# Minibinder design against a Propionibacteriales glyoxalase-domain protein

The target was a glyoxalase/fosfomycin resistance/dioxygenase domain-containing protein from Propionibacteriales, possibly a single domain of it. The site comprised several strands and their neighbouring loops. All structures and outcomes here were computed, and none was measured.

Target sequence: MSQLTHDIDGDGTQMRTAKDFRLVAINIGVDSNAQLDAACAFWGKVLGAELEDWGSPSRQVVLGKGEAVGFLNIRVRSADEPHFGHTSAFGLGVVGLDETHGRALAAGATEHYPPTDGENMPRHSLIEDSVGNRVVLWEGSR

Starting 71-residue minibinder: MVDITLEELKEFLRKLLKKLGVNVKRIEDYGASLFAYDEDDNYIKINLSIFDGKLYVTFEYKGKVYPVQVV

The two are predicted to dock like this:
Amino acid sequence: MSQLTHDIDGDGTQMRTAKDFRLVAINIGVDSNAQLDAACAFWGKVLGAELEDWGSPSRQVVLGKGEAVGFLNIRVRSADEPHFGHTSAFGLGVVGLDETHGRALAAGATEHYPPTDGENMPRHSLIEDSVGNRVVLWEGSR
Amino acid sequence: MVDITLEELKEFLRKLLKKLGVNVKRIEDYGASLFAYDEDDNYIKINLSIFDGKLYVTFEYKGKVYPVQVV
């Protein structure tokens, strides 16, 4: 379990029984406060939302609405966390894929491929953020 | 709400990764991500996304990104 910034018992990230699971947080690790500021500027542009200060050295934004609420959390690495900040590939459902993809490119993302129609899957694209995470942007309807 | 249990998701991932040549020893759940370990404790980080009532997983293996809709 990476960092939880909400009480598991107390807000929209409440645990559910055996047929349910919840997205809690996507963690992005950086190596300095300068890198934190840059990553937050990038992701703020991509998501159209300012990342809130959750205590130095961490910033966070709420992802989703209703019961499927989670967080994008960007944090300066602790030396004691061997998995934290590992570059990875993750996905985000977005409303207005072409606009979001465009904001990502304007914010400096590397484009791996543009929005692509899928036969049995939603339209999606692939970008790379400032720290090397490869991010699938899925077109959502909400 | 996504209509799949954690154990069903783990079984889906075991089958998917087996098709890629990965024999999963165990899968650890960290909320937004699952870590699938092979017999040598190498791992693949599998990130979850939920939107529009559907569950997606995204991971990288041997340089390729796999965007997969689970349900």

In the starting model, binder strands 3 to 5 lay against target residues including Ala89, Phe90, Arg134, Val136 and Trp138, while several aliphatic binder side chains gathered around target Phe21. Each mutant was made from the running best. Residues below belong to the binder unless assigned to the target.

## Helix 1 and the strand face

For the p.Leu6Phe and p.Tyr56His mutant, the predicted interface was worse than the starting one. Leu6, in helix 1, had no lasting target contact, whereas Tyr56, in strand 4, rested on target Pro122 and Trp138. The mutant could not be placed reliably, and this pairing alone could not separate the two effects. Both mutations were dropped.

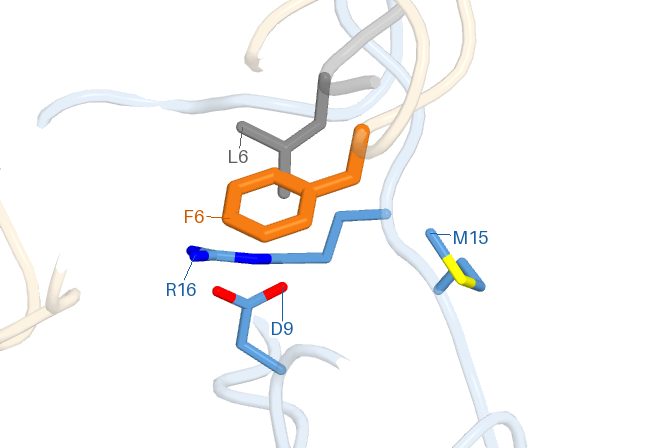
The p.Leu6Phe mutation, with the old side chain gray, the new one orange and target Asp9, Met15 and Arg16 blue. The close-ups each come from a single predicted structure, whose polar contacts are dashed; the text goes by what most predictions agree on, which may be fewer bonds.

Following p.Pro67Leu, the modelled complex was less stable. Pro67, in strand 5, had sat against target Val136 and Trp138, and leucine left the binding orientation uncertain. The compact ring, which was retained, may have fitted this surface better than a projecting side chain.

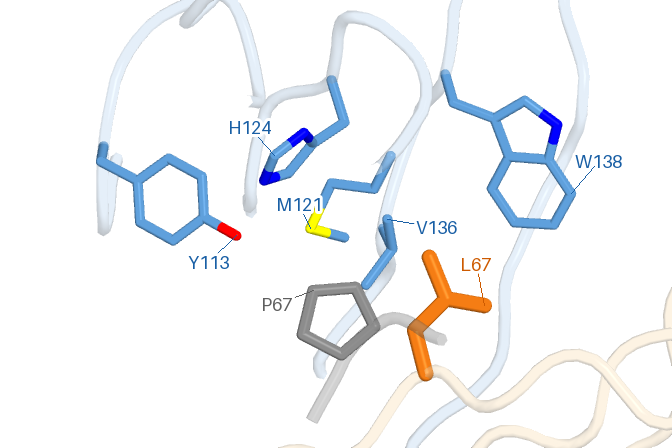
The p.Pro67Leu mutation with target Tyr113, Met121, His124, Val136 and Trp138.

On its own, p.Leu6Phe gave a binder predicted to be looser than the running best. No dependable arrangement emerged, and Leu6 had no steady contact to lose, so contacts did not explain the result. Leucine stayed.

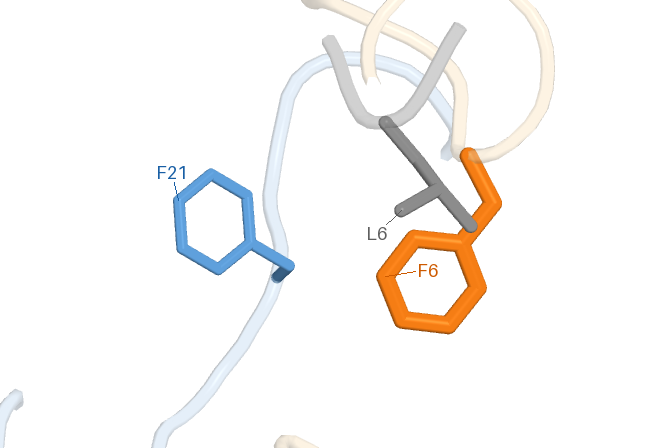
The p.Leu6Phe mutant laid onto the earlier pose, with target Phe21.

The p.Leu55Arg mutant was predicted to bind less favorably than the running best and was discarded. Leu55, in strand 4, had packed against target Phe21, whereas the mutant had no convincing placement. A charged group probably suited this hydrophobic cluster poorly.

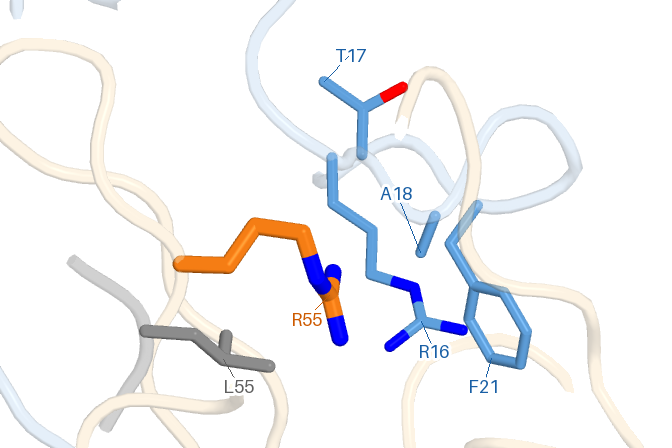
The p.Leu55Arg mutation with target Arg16, Thr17, Ala18 and Phe21.

## The amino terminus

For the p.Met1Gly mutant, the computed interface was better, making it the running best. Met1 had no persistent contact, and glycine only grazed target Thr17. Nearby, however, Asp3 gained a salt bridge to target Lys19, Ile4 a backbone-to-backbone hydrogen bond with that lysine, and Leu6 a backbone hydrogen bond to target Asp20. A smaller, more flexible terminus may have let this segment settle against the target loop.

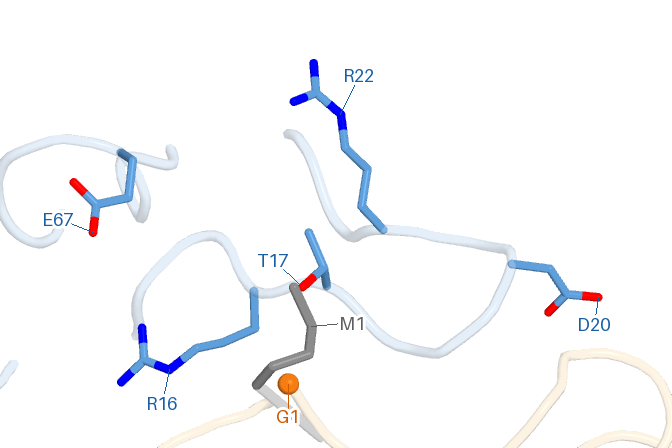
The p.Met1Gly mutation with target Arg16, Thr17, Asp20 and Arg22.

## Strands 3 and 4

Following p.Tyr56Phe, the complex was predicted to be more stable, and the mutation was carried forward. Phenylalanine kept the packing against target Pro122 and Trp138, although Ile4 lost its backbone bond to target Lys19. This nonpolar patch seemingly suited a ring without a hydroxyl, a group that is costly to bury unpaired.

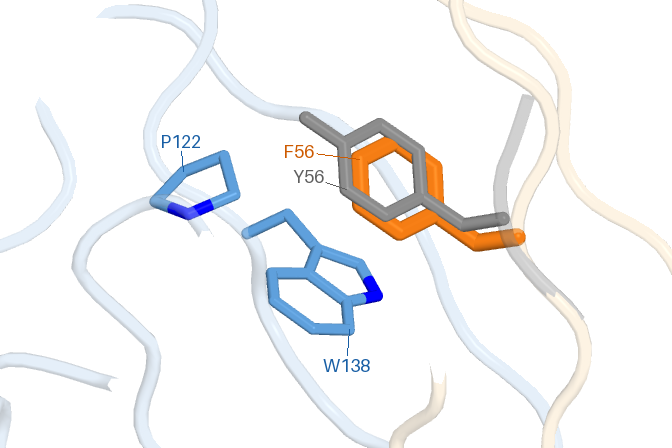
The p.Tyr56Phe mutation with target Pro122 and Trp138.

Together, p.Ser49Thr and p.Thr58Val gave a binder expected to be tighter, and it became the running best. In strand 3, Thr49 preserved serine's hydrogen bond to the backbone of target Gly91 and added packing there. In strand 4, Thr58 had by then touched target Ala89 and Phe90, while valine also reached target Val136 and Trp138. Pro67 and Gln69 both gained contact with target Met121. Extra nonpolar surface plausibly improved the fit, but neither mutation was tested alone.

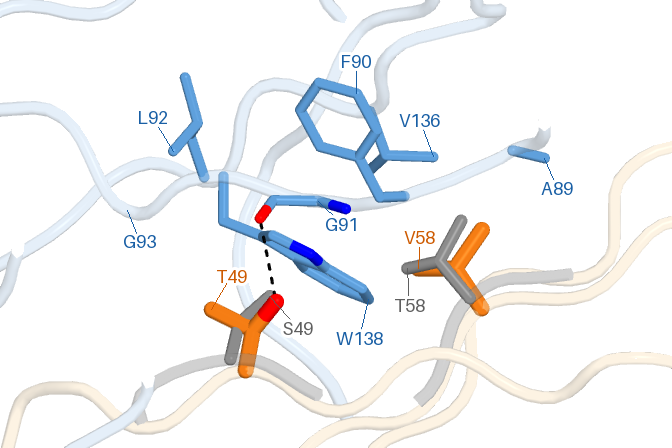
The p.Ser49Thr and p.Thr58Val mutations with target Ala89, Phe90, Gly91, Val136 and Trp138.

The p.Asn47Gln and p.Phe56Glu mutant was computed to bind far less favorably and was set aside. Asn47, in strand 3, had hydrogen-bonded to target Ser88 and the backbone of target Ala89 while touching target Phe90. Phe56 had covered target Pro122 and Trp138. No trustworthy pose remained. A longer amide could have spoiled the bonding geometry, a carboxylate could have disrupted the nonpolar packing, or both.

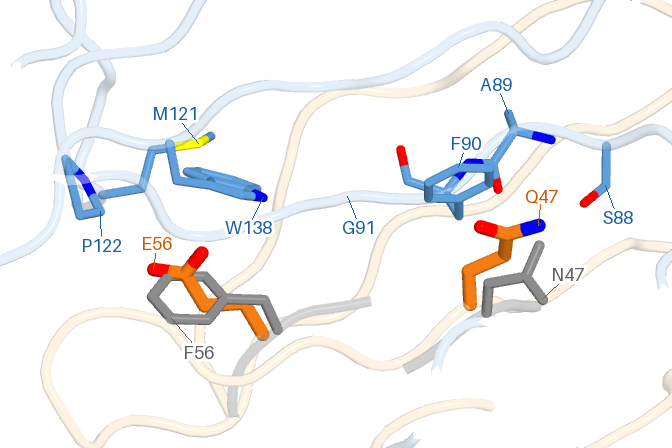
The p.Asn47Gln and p.Phe56Glu mutant laid onto the earlier pose, with target Ser88, Ala89, Phe90, Pro122 and Trp138.

For the p.Phe51Val mutant, the modelled interface was worse, so Phe51 remained in strand 3. Valine still met target Gly93 and Trp138 but no longer reached target Gly140. The contacts of Pro67 and Gln69 with target Met121 also disappeared, as did a salt bridge from Asp29 to target Arg16. The ring's greater reach probably helped seat the binder.

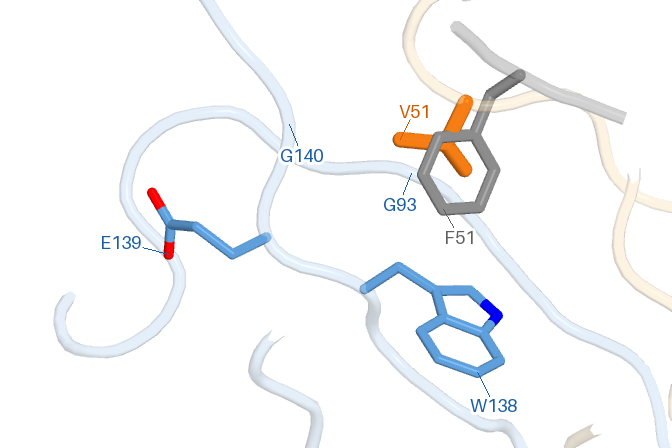
The p.Phe51Val mutation with target Gly93, Trp138, Glu139 and Gly140.

## The binder loops

Following p.Ala32Gly, the computed complex was about equally stable, and the running best stood. Either residue only brushed target Val24 and Ala25. Tyr30 and Phe35 gained packing on target His83, and the Gly31 backbone bonded to target Asn27. These gains may have offset the loss of the Asp29 salt bridge and of Pro67's contact with target His124.

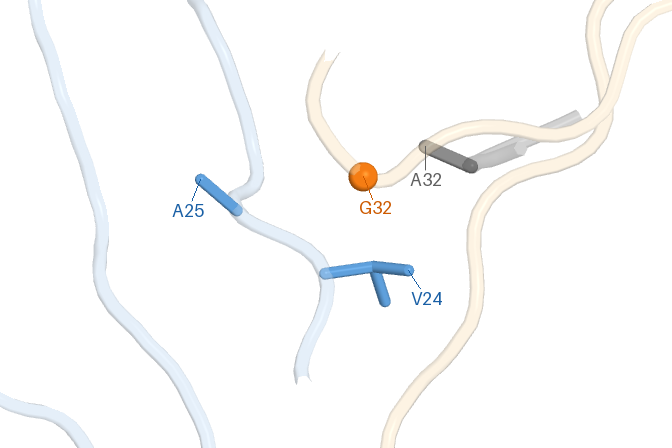
The p.Ala32Gly mutation with target Val24 and Ala25.

The p.Ile4Leu mutant was predicted to be roughly on par with the running best and was not adopted. Packing on target Phe21 gave way to glancing contacts with target Thr17, Ala18, Lys19 and Phe21. The Asp29 salt bridge was again lost, suggesting that it was dispensable.

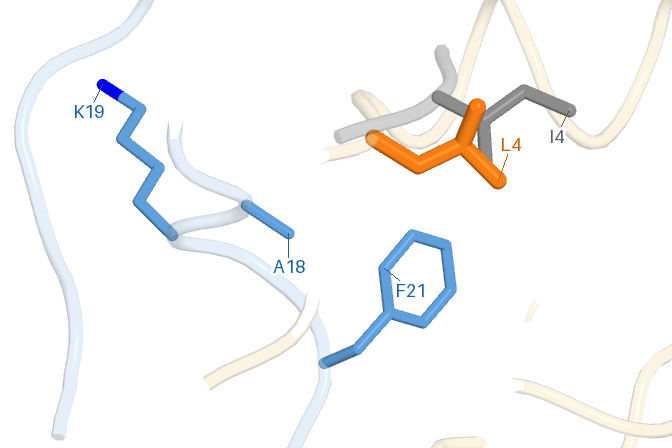
The p.Ile4Leu mutation with target Ala18, Lys19 and Phe21.

The p.Ile4Glu mutant was expected to bind less favorably, so isoleucine stayed. Glutamate traded packing on target Phe21 for a salt bridge to target Arg16, which Asp29 lost. The binder shifted, bringing Thr5 onto target Asp20 and Phe21 and Val71 onto target Met15, while Pro67 left target His124. Since leucine had been tolerated, the position appeared to prefer a hydrophobic residue.

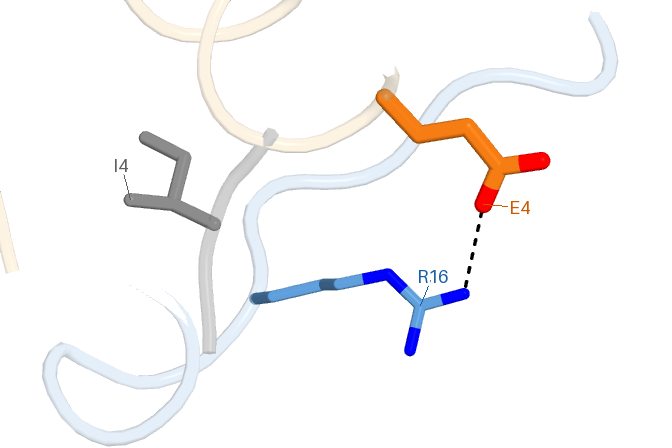
The p.Ile4Glu mutation with target Arg16, the old binder laid onto the new pose.

## Across the sheet and its neighbouring helix

For the p.Glu60Asn mutant, the predicted interface was far worse. Glu60, in strand 4, had both lain against target Arg134 and formed a salt bridge with it. The shorter, neutral asparagine yielded no reliable docking, probably because that charge pair helped anchor the sheet. Glutamate was kept.

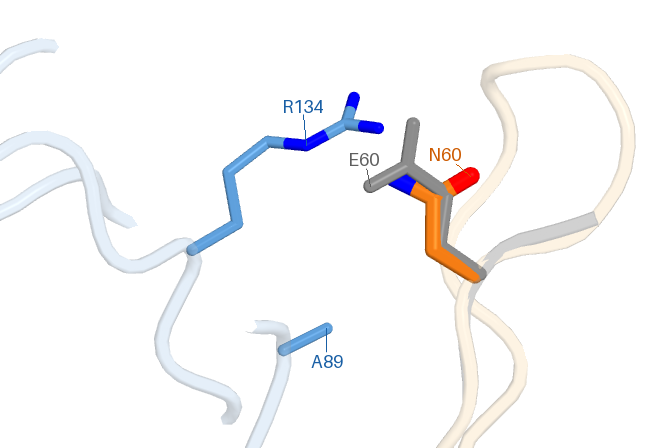
The p.Glu60Asn mutant laid onto the earlier pose, with target Ala89 and Arg134.

Following p.Leu6Met and p.Leu55Phe, the modelled complex was far less stable, and neither was retained. Position 6 still lacked a steady contact. Position 55 and Ile4 both lost target Phe21, and Pro67 lost target His124, although Phe35 gained target His83. A bulky ring may have disturbed the aliphatic cluster, but a contribution from methionine could not be excluded.

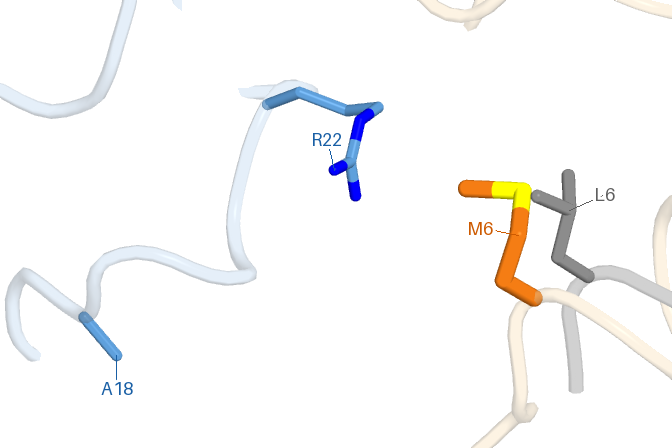
The p.Leu6Met mutation with target Ala18 and Arg22.

Combining p.Leu48Pro and p.Phe51Val gave a binder expected to be looser, leaving the running best unchanged. Pro48, in strand 3, kept leucine's contact with target Phe21, while Val51 again fell short of target Gly140. Pro67 lost target His124, and Gln69 lost target Met121. Proline can disrupt strand hydrogen bonding, but p.Phe51Val had already fared worse alone, so proline's share was unclear.

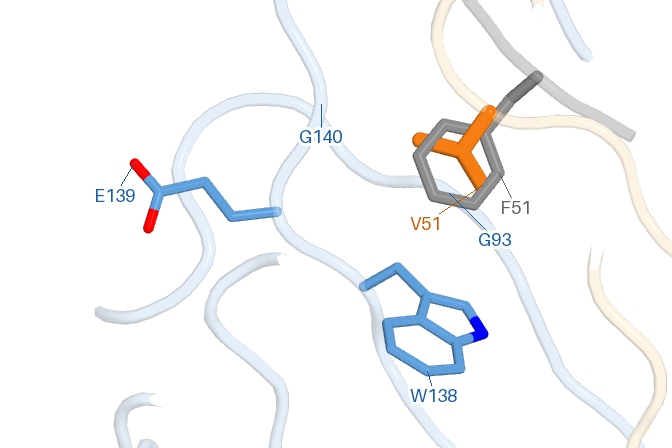
The p.Phe51Val mutation of this pair, with target Gly93, Trp138 and Gly140.

The p.Phe56Ala mutant was predicted to bind far less favorably and was rejected. Without the ring that had covered target Pro122 and Trp138, the binder had no well-defined placement. A methyl group was presumably too small to fill that space.

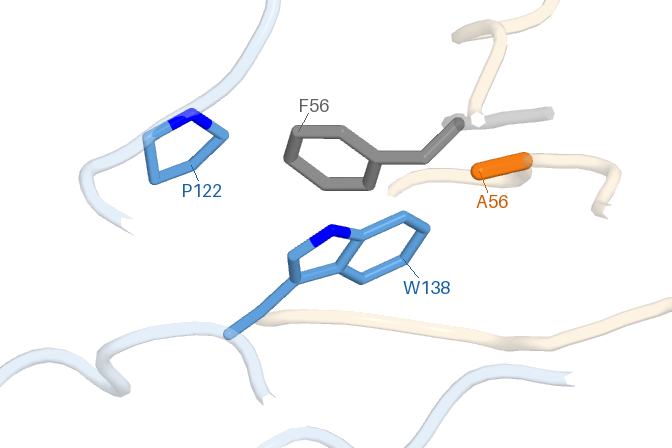
The p.Phe56Ala mutation with target Pro122 and Trp138.

## Strand 5

For the p.Gln69Phe mutant, the computed interface was far worse, and glutamine stayed. Phenylalanine still touched target Met121, but the binder moved. Phe51 exchanged target Trp138 for target Val94, Asp52 lost its packing on target Ser141, and the Asp29 salt bridge broke. Accommodating the ring apparently cost contacts elsewhere.

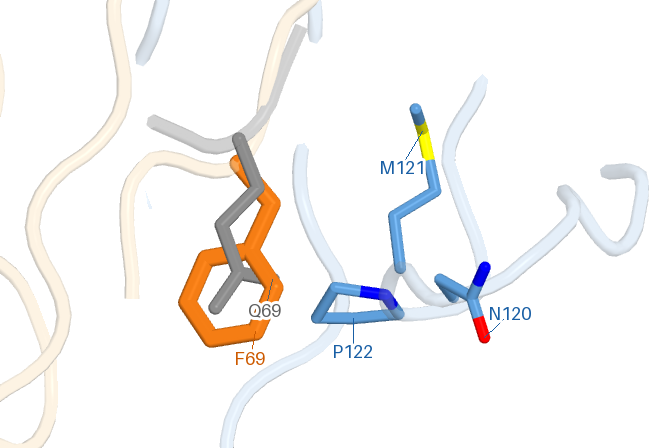
The p.Gln69Phe mutation with target Asn120, Met121 and Pro122.

Following p.Pro67Ile, the complex was predicted to be far less stable, so proline remained. It had nestled among target Met121, His124, Val136 and Trp138, whereas the mutant could not be positioned with confidence. As with leucine, hydrophobicity seemed no substitute for proline's shape or backbone constraint.

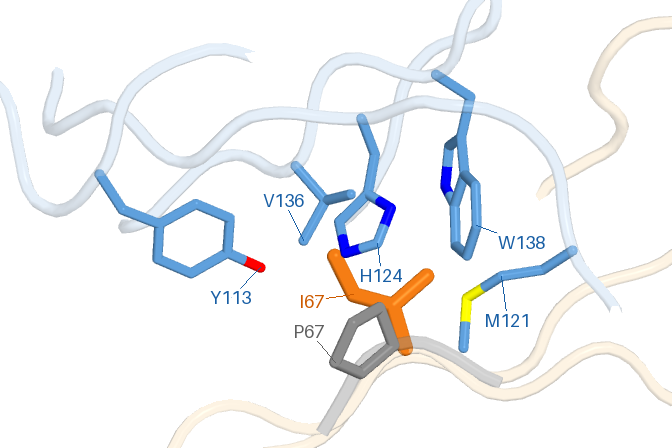
The p.Pro67Ile mutant laid onto the earlier pose, with target Met121, His124, Val136 and Trp138.

## The polar rim

The p.Gly31Asp and p.Lys45Glu mutant was predicted to bind about as tightly as the running best and was not carried forward. Gly31, in a loop, had skimmed target Arg16, while aspartate packed against target Ala25 and hydrogen-bonded to target Asn27. In strand 3, Glu45 turned lysine's faint contact with target Ser88 into a hydrogen bond. The pose shifted, with Val2 gaining backbone bonds to target Thr17 and Lys19 and packing on target Ala18. Losses may have cancelled these gains: the Asp29 salt bridge, Thr49's bond to target Gly91 and Ile50's contact with target Phe21.

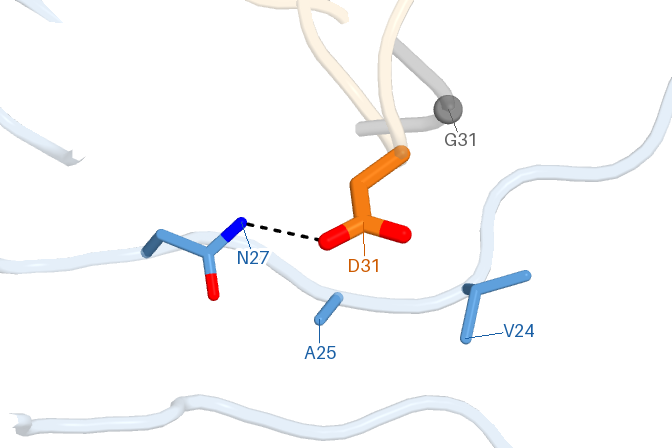
The p.Gly31Asp mutation with target Val24, Ala25 and Asn27, the old binder laid onto the new pose.

## The whole interface

The best design carried p.Met1Gly, p.Ser49Thr, p.Tyr56Phe and p.Thr58Val. It was predicted to bind far better than the start, with a confidently modelled interface.

Final sequence: GVDITLEELKEFLRKLLKKLGVNVKRIEDYGASLFAYDEDDNYIKINLTIFDGKLFVVFEYKGKVYPVQVV

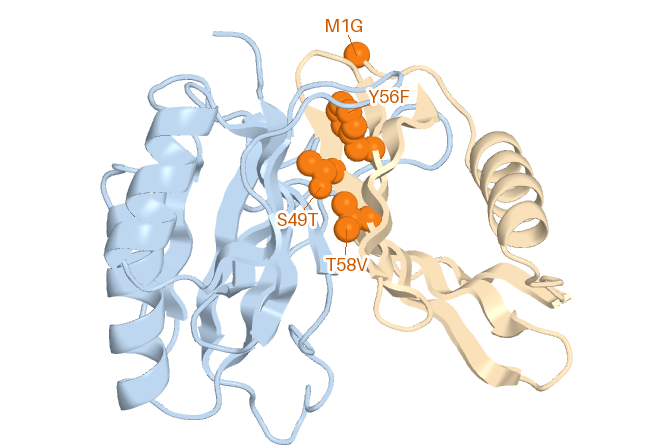
The final complex, with the target pale blue, the binder pale orange and side chains that differ from the start as orange spheres.

The predictions favored a closely fitted nonpolar face around target Trp138, with phenylalanine at binder positions 51 and 56, proline at 67, and valine at 58 together with threonine at 49. Around target Phe21 they favored aliphatic side chains, supplied by Ile4, Leu9, Leu48, Ile50 and Leu55, and at the amino terminus they preferred glycine. Glutamate at 60, paired with target Arg134, was the best-supported polar anchor. Asn47, Thr49 and Asp52 added hydrogen bonds to the target backbone, though their separate contributions were not tested.

The predictions disfavored charges in the hydrophobic patches, smaller residues in place of either phenylalanine, branched side chains at 67, and phenylalanine at 6 or 69. New polar contacts at the rim brought no predicted benefit when they came at the expense of existing contacts.